User: What is the target, and where does the binder sit?

Advisor: The target is subunit F of the V-type ATP synthase from Clostridium thermarum. The binder, a nanobody, sits where helices, strands and loops meet. All structures and binding outcomes here come from computation rather than measurement.

User: The target sequence is: MKTFLISDNVDTYVGLRIAGINGIVLHNKDEIEFIMDKLIQDKELGIIILTEKAAAVVQDKLREIKLRSTLPLIVEIPDRHGSYKGKDAMLNYIKDSIGLKI

The starting nanobody is: EVQLVESGGGLVQAGGSLRLSCAASGRTFSLSEMGWFRQAPGKERTFVARIYLVGGYTYYADSVKGRFTISRDNAKNTVYLQMNSLKPEDTAIYYCAARRLDSKSNDYDYWGQGTQVTVSS

This is the structural model for those sequences.
């Protein structure tokens, strides 16, 4: 199951890249929505992770995807969990959000 | 501290093809995307294509979709624009541009000097 990050900041991007998660840094609505449209067409993608600030820019789009109750799952990372120094907490938050247990 | 140098422009007959190159040098690890813009004589500069350097997703202006392809050689920090089925209205100066990872605006931070493409009928 593939995972992809859309981040508003470089620190979160770097933290999750170190954990082996691909991602992109974007700030504006049009680019985030474009990338989300590409991601939802990938049948092997199970999870889209967004930072809280990135998610805030595209709330209507996220609501549409969440209402369908189909893959991919949307996980929003609160700002307190998105720092590079907190990568283990961020990974644990993501795992809990999708129901994975270690 | 990023420099962009375009090449590959020239004169070509309508229906022909041309491949533009943009070599990036300097602190290229700080870039998030690269793209191509063009400016026809007496007109404003307009978007042509972009590639996101992580993920490799591409996006095209409607006027070139299906005819132009943007691609990247990661090993050489070079972005290409393959232009097929060229039309006289494609005549313009083509500019390479790049945006930083930490840029907070939609504007591109770095620009090349441009390369002339002329398509004769």

Which residues form the site?

Advisor: Numbering each chain sequentially, without an antibody scheme, the target offers V10, Y13, E31, F34, I35, K38 and L39 on helices, F4 and G23 through L26 on strands, and H27 and N28 in a loop. Edits are always to the binder, and each is made on the running best.

User: The first step is L101S/N106T, in CDR3. L101 packs against target V25, and N106 hydrogen-bonds to target N28. What happens to binding?

Advisor: Predicted binding decreases, and no reliable pose emerges. Serine probably covers V25 poorly, though the shorter threonine may also contribute.

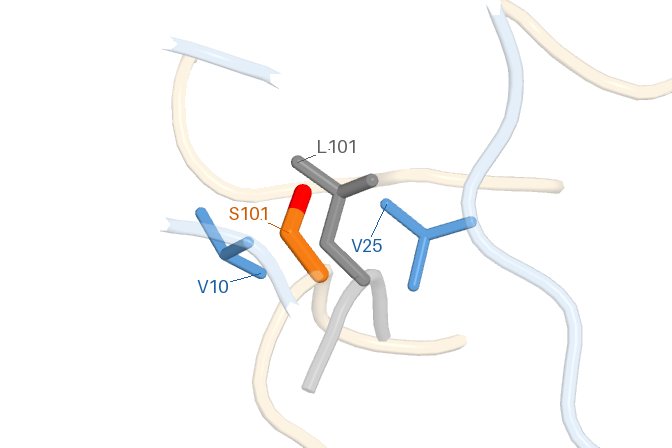
L101S near target V10 and V25, with the old side chain gray, the new one orange and target residues blue. Only one of the repeated predictions is pictured each time, with dashes for its possible hydrogen bonds; the description keeps to bonds found in a majority of the models.

User: Binder Y52, in CDR2, lies against target I24, L26, F34 and I35 and hydrogen-bonds to E31. Is Y52N/N106L, which also replaces the partner of N28, a poorer binder?

Advisor: Yes, it is predicted to be poorer, with an uncertain pose. Asparagine likely cannot fill the ring's hydrophobic space, but the edits are not separable here.

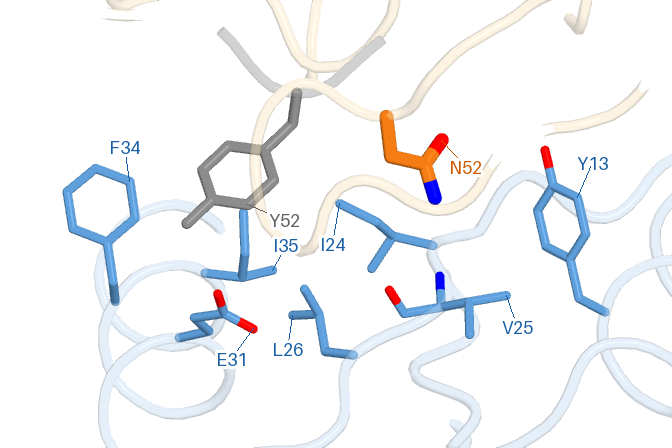
Y52N among target I24, L26, E31, F34 and I35.

User: Binder R99 forms a salt bridge with target E31, and S103 makes a backbone hydrogen bond with target H27. Would R99S/S103Y be preferred?

Advisor: No, the running best is predicted to bind better. The variant has no dependable pose, plausibly because E31 loses a positive partner.

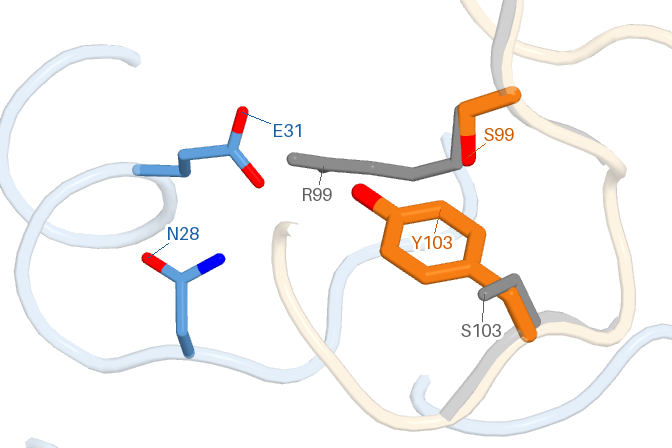
R99S/S103Y laid onto the earlier pose, near target N28 and E31.

User: After L101I/N106L, at the contacts with target V25 and N28, does the binder attach better?

Advisor: No, it is expected to attach less well, and its placement is unclear. Isoleucine branches closer to the backbone and leucine cannot keep the side-chain hydrogen bond, but neither is clearly the cause.

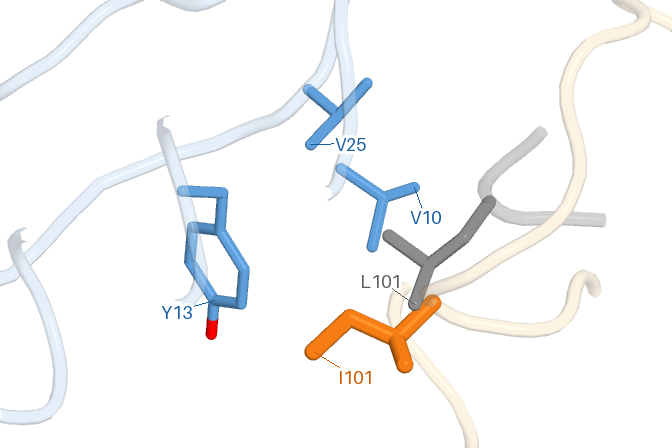
L101I beside target V10, Y13 and V25.

User: Binder Y57 rests on target I35 and K38. Does Y52F/Y57R/L101F, which also alters the central tyrosine and the V25 contact, do anything to binding?

Advisor: Not really, the prediction is neutral, so the running best stays. The pose changes, however: F52 and R57 make no lasting contact, while F101 settles on target F4, I24, I35 and L39. That hydrophobic patch seems to suit a ring, but the result says little about these edits in the original pose.

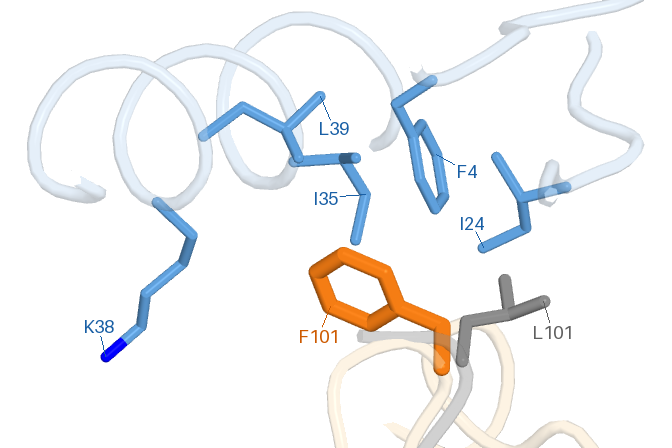
L101F with the old binder laid onto the new pose, near target F4, I24, I35, K38 and L39.

User: Suppose L101S/D102L is introduced, where L101 touches target V25 and D102 touches V10. What happens?

Advisor: Computed binding decreases, with no trustworthy pose. A more hydrophobic neighbor apparently does not make up for serine at 101.

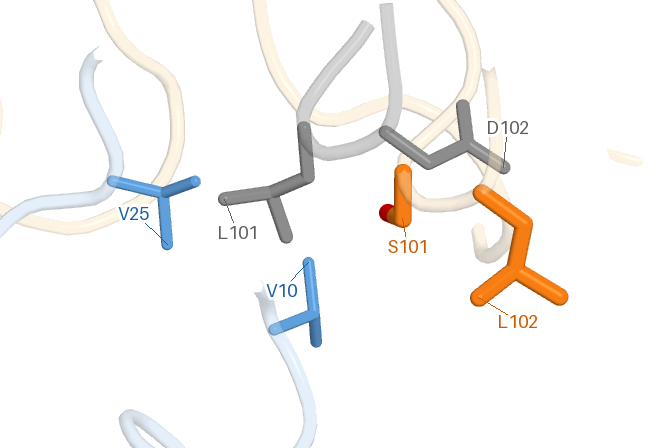
L101S/D102L near target V10 and V25.

User: Binder E33, in CDR1, sits close to the like charge of target E31, which R99 pairs with. Is E33Y/R99H a poorer binder?

Advisor: Yes, poorer in the prediction, and the pose is unresolved. Histidine is short and mostly uncharged, so a lost salt bridge may outweigh any relief from repulsion.

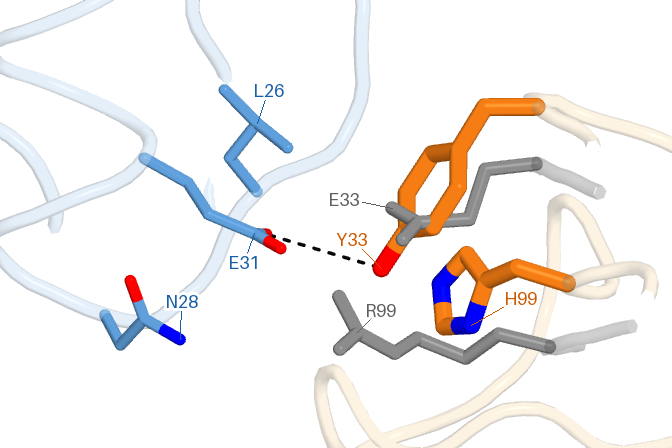
E33Y/R99H near target L26, N28 and E31.

User: Binder V54 only grazes target Y13 and G23, while Y57 lies on I35 and K38. Would V54P/Y57F be preferred?

Advisor: Yes, it is predicted to bind better and becomes the running best. P54 packs against target I24, and F57 reaches F4 and L39 as well as I35 and K38. Without its hydroxyl, the ring probably fits this hydrophobic patch better, while proline may steady the loop. Either could supply the gain.

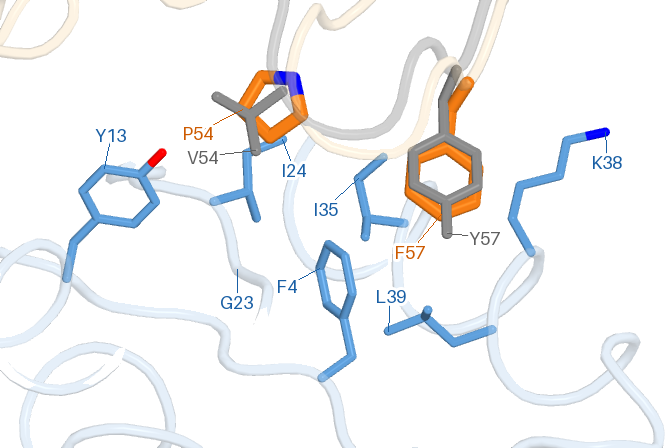
V54P/Y57F against target F4, I24, I35, K38 and L39.

User: In this design, binder R50 just brushes target E31, and R99 keeps its salt bridge. Does R50A/R99Q attach better?

Advisor: No, it is modelled to attach far less well, with no reliable pose. Removing both positive charges likely leaves E31 uncompensated near binder E33.

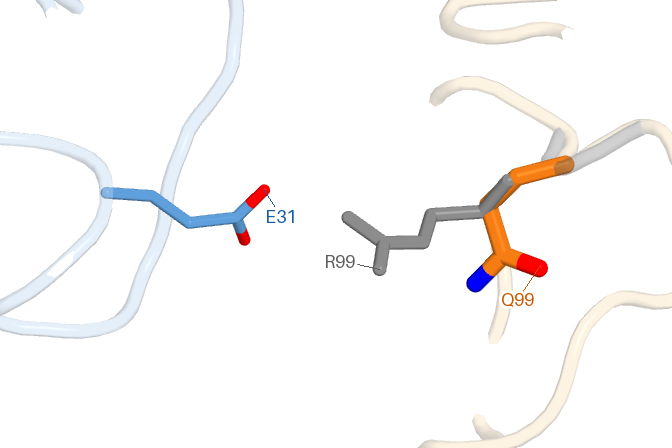
R99Q laid onto the earlier pose, beside target E31.

User: Does P54L/S103N, changing the contact with target I24 and the residue bonded to H27, do anything?

Advisor: Yes, it weakens predicted binding. Yet L54 packs on target Y13 and I24, N103 keeps the backbone bond, and binder K104 gains contact with H27. The contacts do not explain the drop, though losing proline's rigidity might.

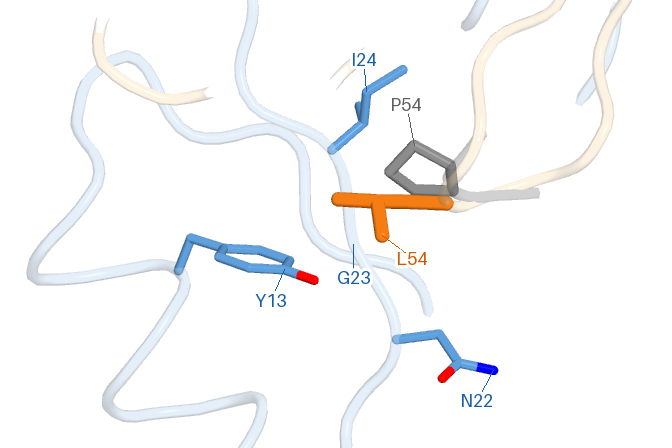
P54L near target Y13, N22, G23 and I24.

User: Next is E33L/L101I. E33 still sits near target E31, and L101 now covers V10, Y13 and V25. What happens to binding?

Advisor: Predicted binding increases greatly, making this the running best. L33 hardly touches E31, I101 keeps the same partners, and binder Y52 loses contact with L26. Relief of charge repulsion is the likeliest reason, although isoleucine's share is not isolated.

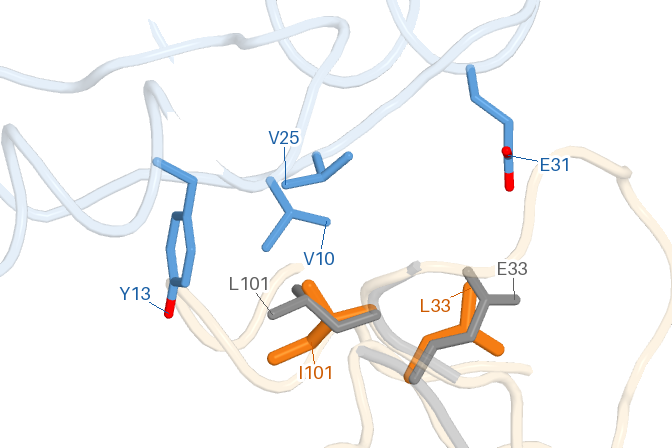
E33L/L101I near target V10, Y13, V25 and E31.

User: Binder Y59 packs against target F34, R99 pairs with E31, and K104 skims H27. Is Y59M/R99Y/K104S a poorer binder?

Advisor: Yes, far poorer by prediction, with no settled pose. The salt bridge may matter even with E33 gone, though the ring against F34 is lost too.

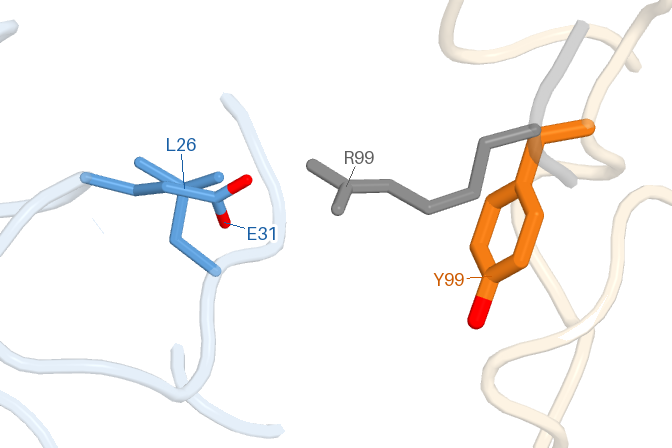
R99Y near target L26 and E31.

User: Binder R50 now forms a salt bridge with target E31, and G55 lightly touches F4 and N22. Would R50Y/G55I be preferred?

Advisor: No, the running best is expected to bind far better, and the variant's pose is uncertain. Tyrosine removes a charge pair, and isoleucine may crowd or strain the loop.

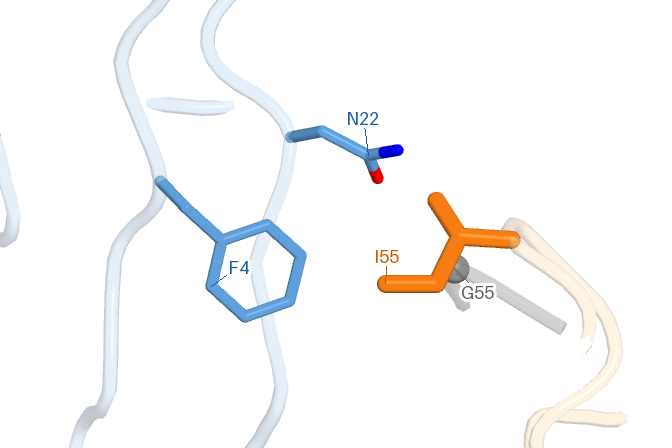
G55I beside target F4 and N22.

User: Y52I/R99H replaces both the ring on target I24, F34 and I35 and the arginine, each bonded to E31. Does it attach better?

Advisor: No, predicted attachment is far worse, without a credible pose. E31 probably suffers from losing its hydrogen bond and this salt bridge together.

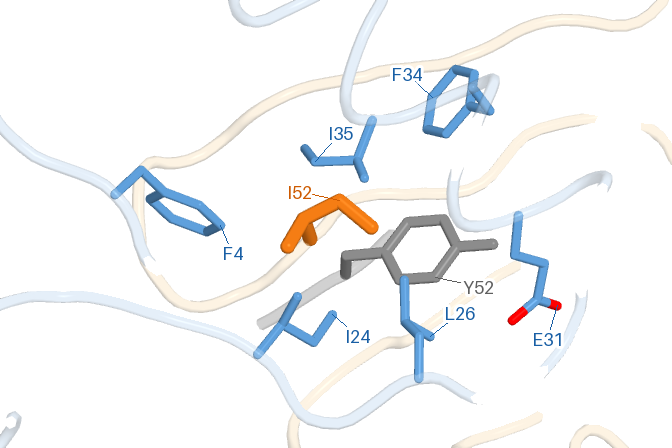
Y52I among target I24, L26, E31, F34 and I35.

User: Does P54Y/Y59R, at the contacts with target I24 and F34, affect binding?

Advisor: Yes, it greatly weakens computed binding. Y54 lies on target Y13 instead of I24, R59 stays on F34, and K104 gains contact with H27, but Y52 loses its hydrogen bond to E31. The edits may shift CDR2 enough to misalign that tyrosine.

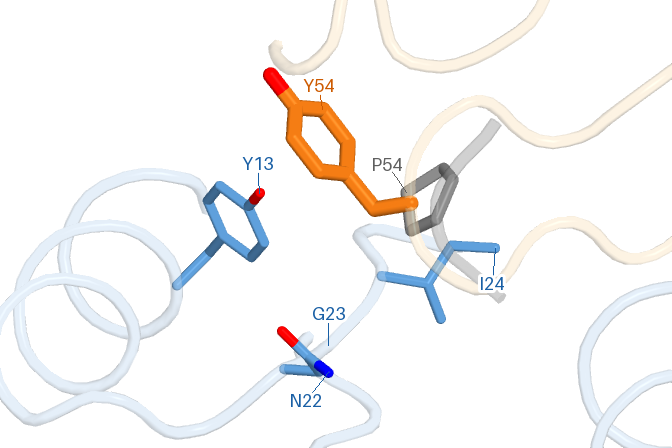
P54Y near target Y13, N22, G23 and I24.

User: Consider S32N/S103R/N106L. Binder S32 has no stable contact, while S103 bonds to target H27 and N106 to N28. What happens?

Advisor: Predicted binding increases, and this becomes the running best. N32 hydrogen-bonds to the backbone of target V25, L106 packs on N28 and E31, and K104 rests on H27, which R103 scarcely touches. A new bond to the strand and added packing plausibly outweigh the lost loop bonds. N106L also appeared in poorer variants, so its value may depend on context.

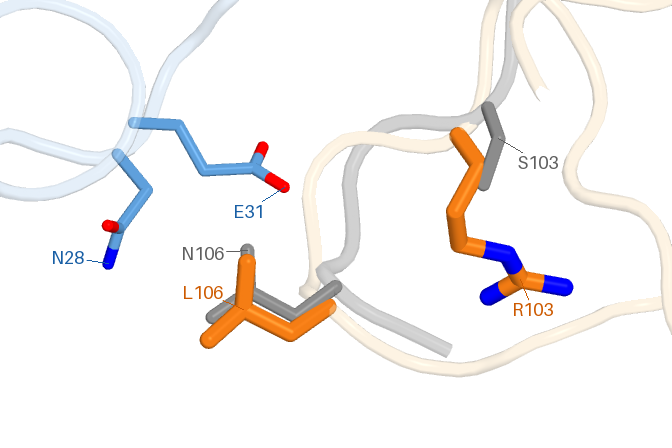
S103R/N106L near target N28 and E31.

User: Y52 again touches target L26 alongside its other partners, binder T58 grazes F34 and K38, and Y59 lies on F34. Is Y52L/T58P/Y59V a poorer binder?

Advisor: Yes, it is predicted to be far poorer. L52 keeps only I24 and I35, and P54 leaves I24. V59 and F57 pack on F34, which P58 just brushes. Leucine seemingly replaces neither tyrosine's breadth nor its bond to E31, and proline may distort the backbone.

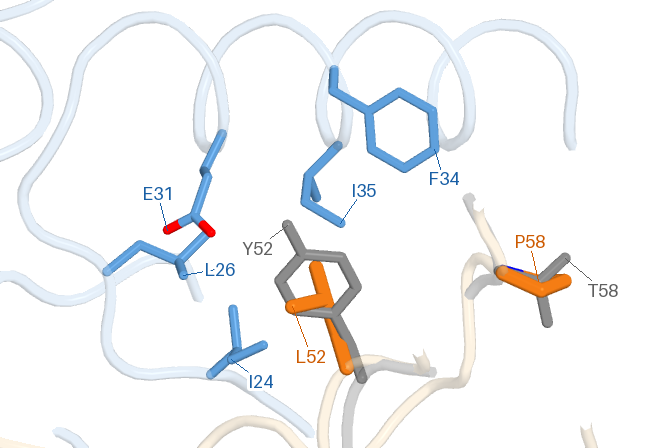
Y52L/T58P near target I24, L26, E31, F34 and I35.

User: Binder F29 and D107 make no steady contact, and T58 is marginal at target F34 and K38. Would F29S/T58A/D107E be preferred?

Advisor: No, neither is predicted to bind better, so the running best stays. S29 and E107 remain out of contact and A58 stays marginal, which probably explains the tolerance.

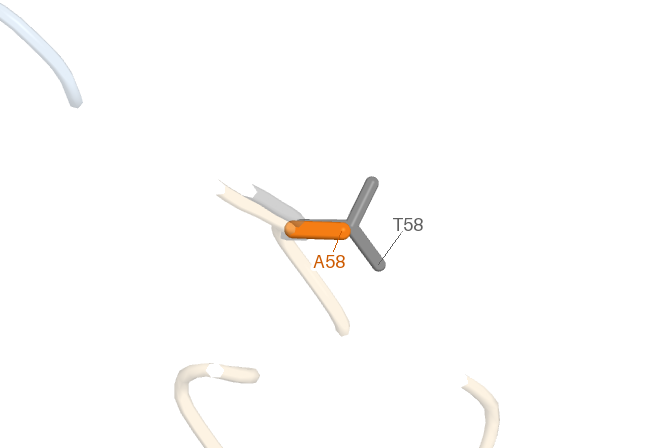
T58A, with no target residue close enough to be drawn.

User: Binder N32 bonds to the backbone of target V25, and F57 covers F4, I35, K38 and L39. Does N32Y/F57T attach better?

Advisor: No, it is expected to attach far less well, and no firm pose emerges. Threonine is probably too small for the patch, and tyrosine is unlikely to preserve asparagine's bond.

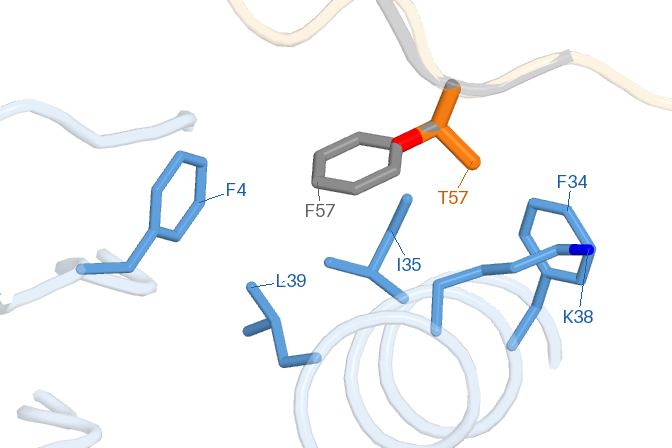
F57T laid onto the earlier pose, near target F4, F34, I35, K38 and L39.

User: Which design is best overall?

Advisor: The one carrying S32N/E33L/V54P/Y57F/L101I/S103R/N106L. It is predicted to bind far better than the start, with a confidently modelled interface.

Its sequence is: EVQLVESGGGLVQAGGSLRLSCAASGRTFSLNLMGWFRQAPGKERTFVARIYLPGGFTYYADSVKGRFTISRDNAKNTVYLQMNSLKPEDTAIYYCAARRIDRKSLDYDYWGQGTQVTVSS

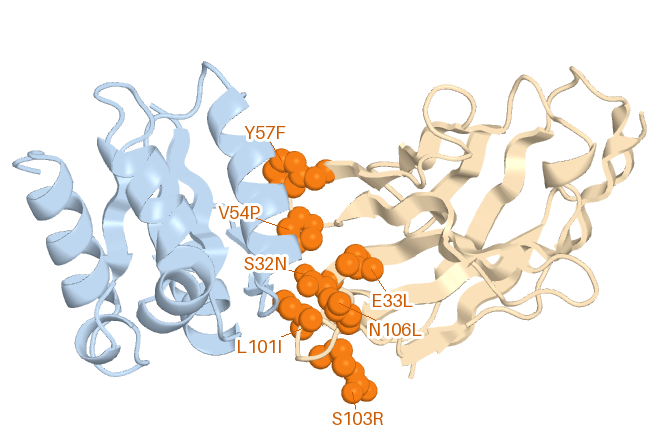
The final complex, with the target pale blue, the binder pale orange and side chains that differ from the start as orange spheres.

User: What does this target want from a binder?

Advisor: Since the edits came in groups, individual roles are inferred. The predictions favor hydrophobic cover and polar partners for target E31. On the binder, that means tyrosine at 52 to span I24, L26, F34 and I35 while bonding to E31, arginine at 99 for the salt bridge, and an uncharged residue such as leucine at 33. R50 is probably worth keeping nearby.

Around that core, they favor phenylalanine at 57 over target F4, I35, K38 and L39, proline at 54 on I24, tyrosine at 59 on F34, and an aliphatic residue at 101 over V10, Y13 and V25. Asparagine at 32 bonds to the V25 backbone, while K104 and L106 pack against H27 and N28.

They disfavor a negative charge beside E31, replacing R99, shrinking the side chains at 52, 57 or 101, and adding bulk at 54 or 55.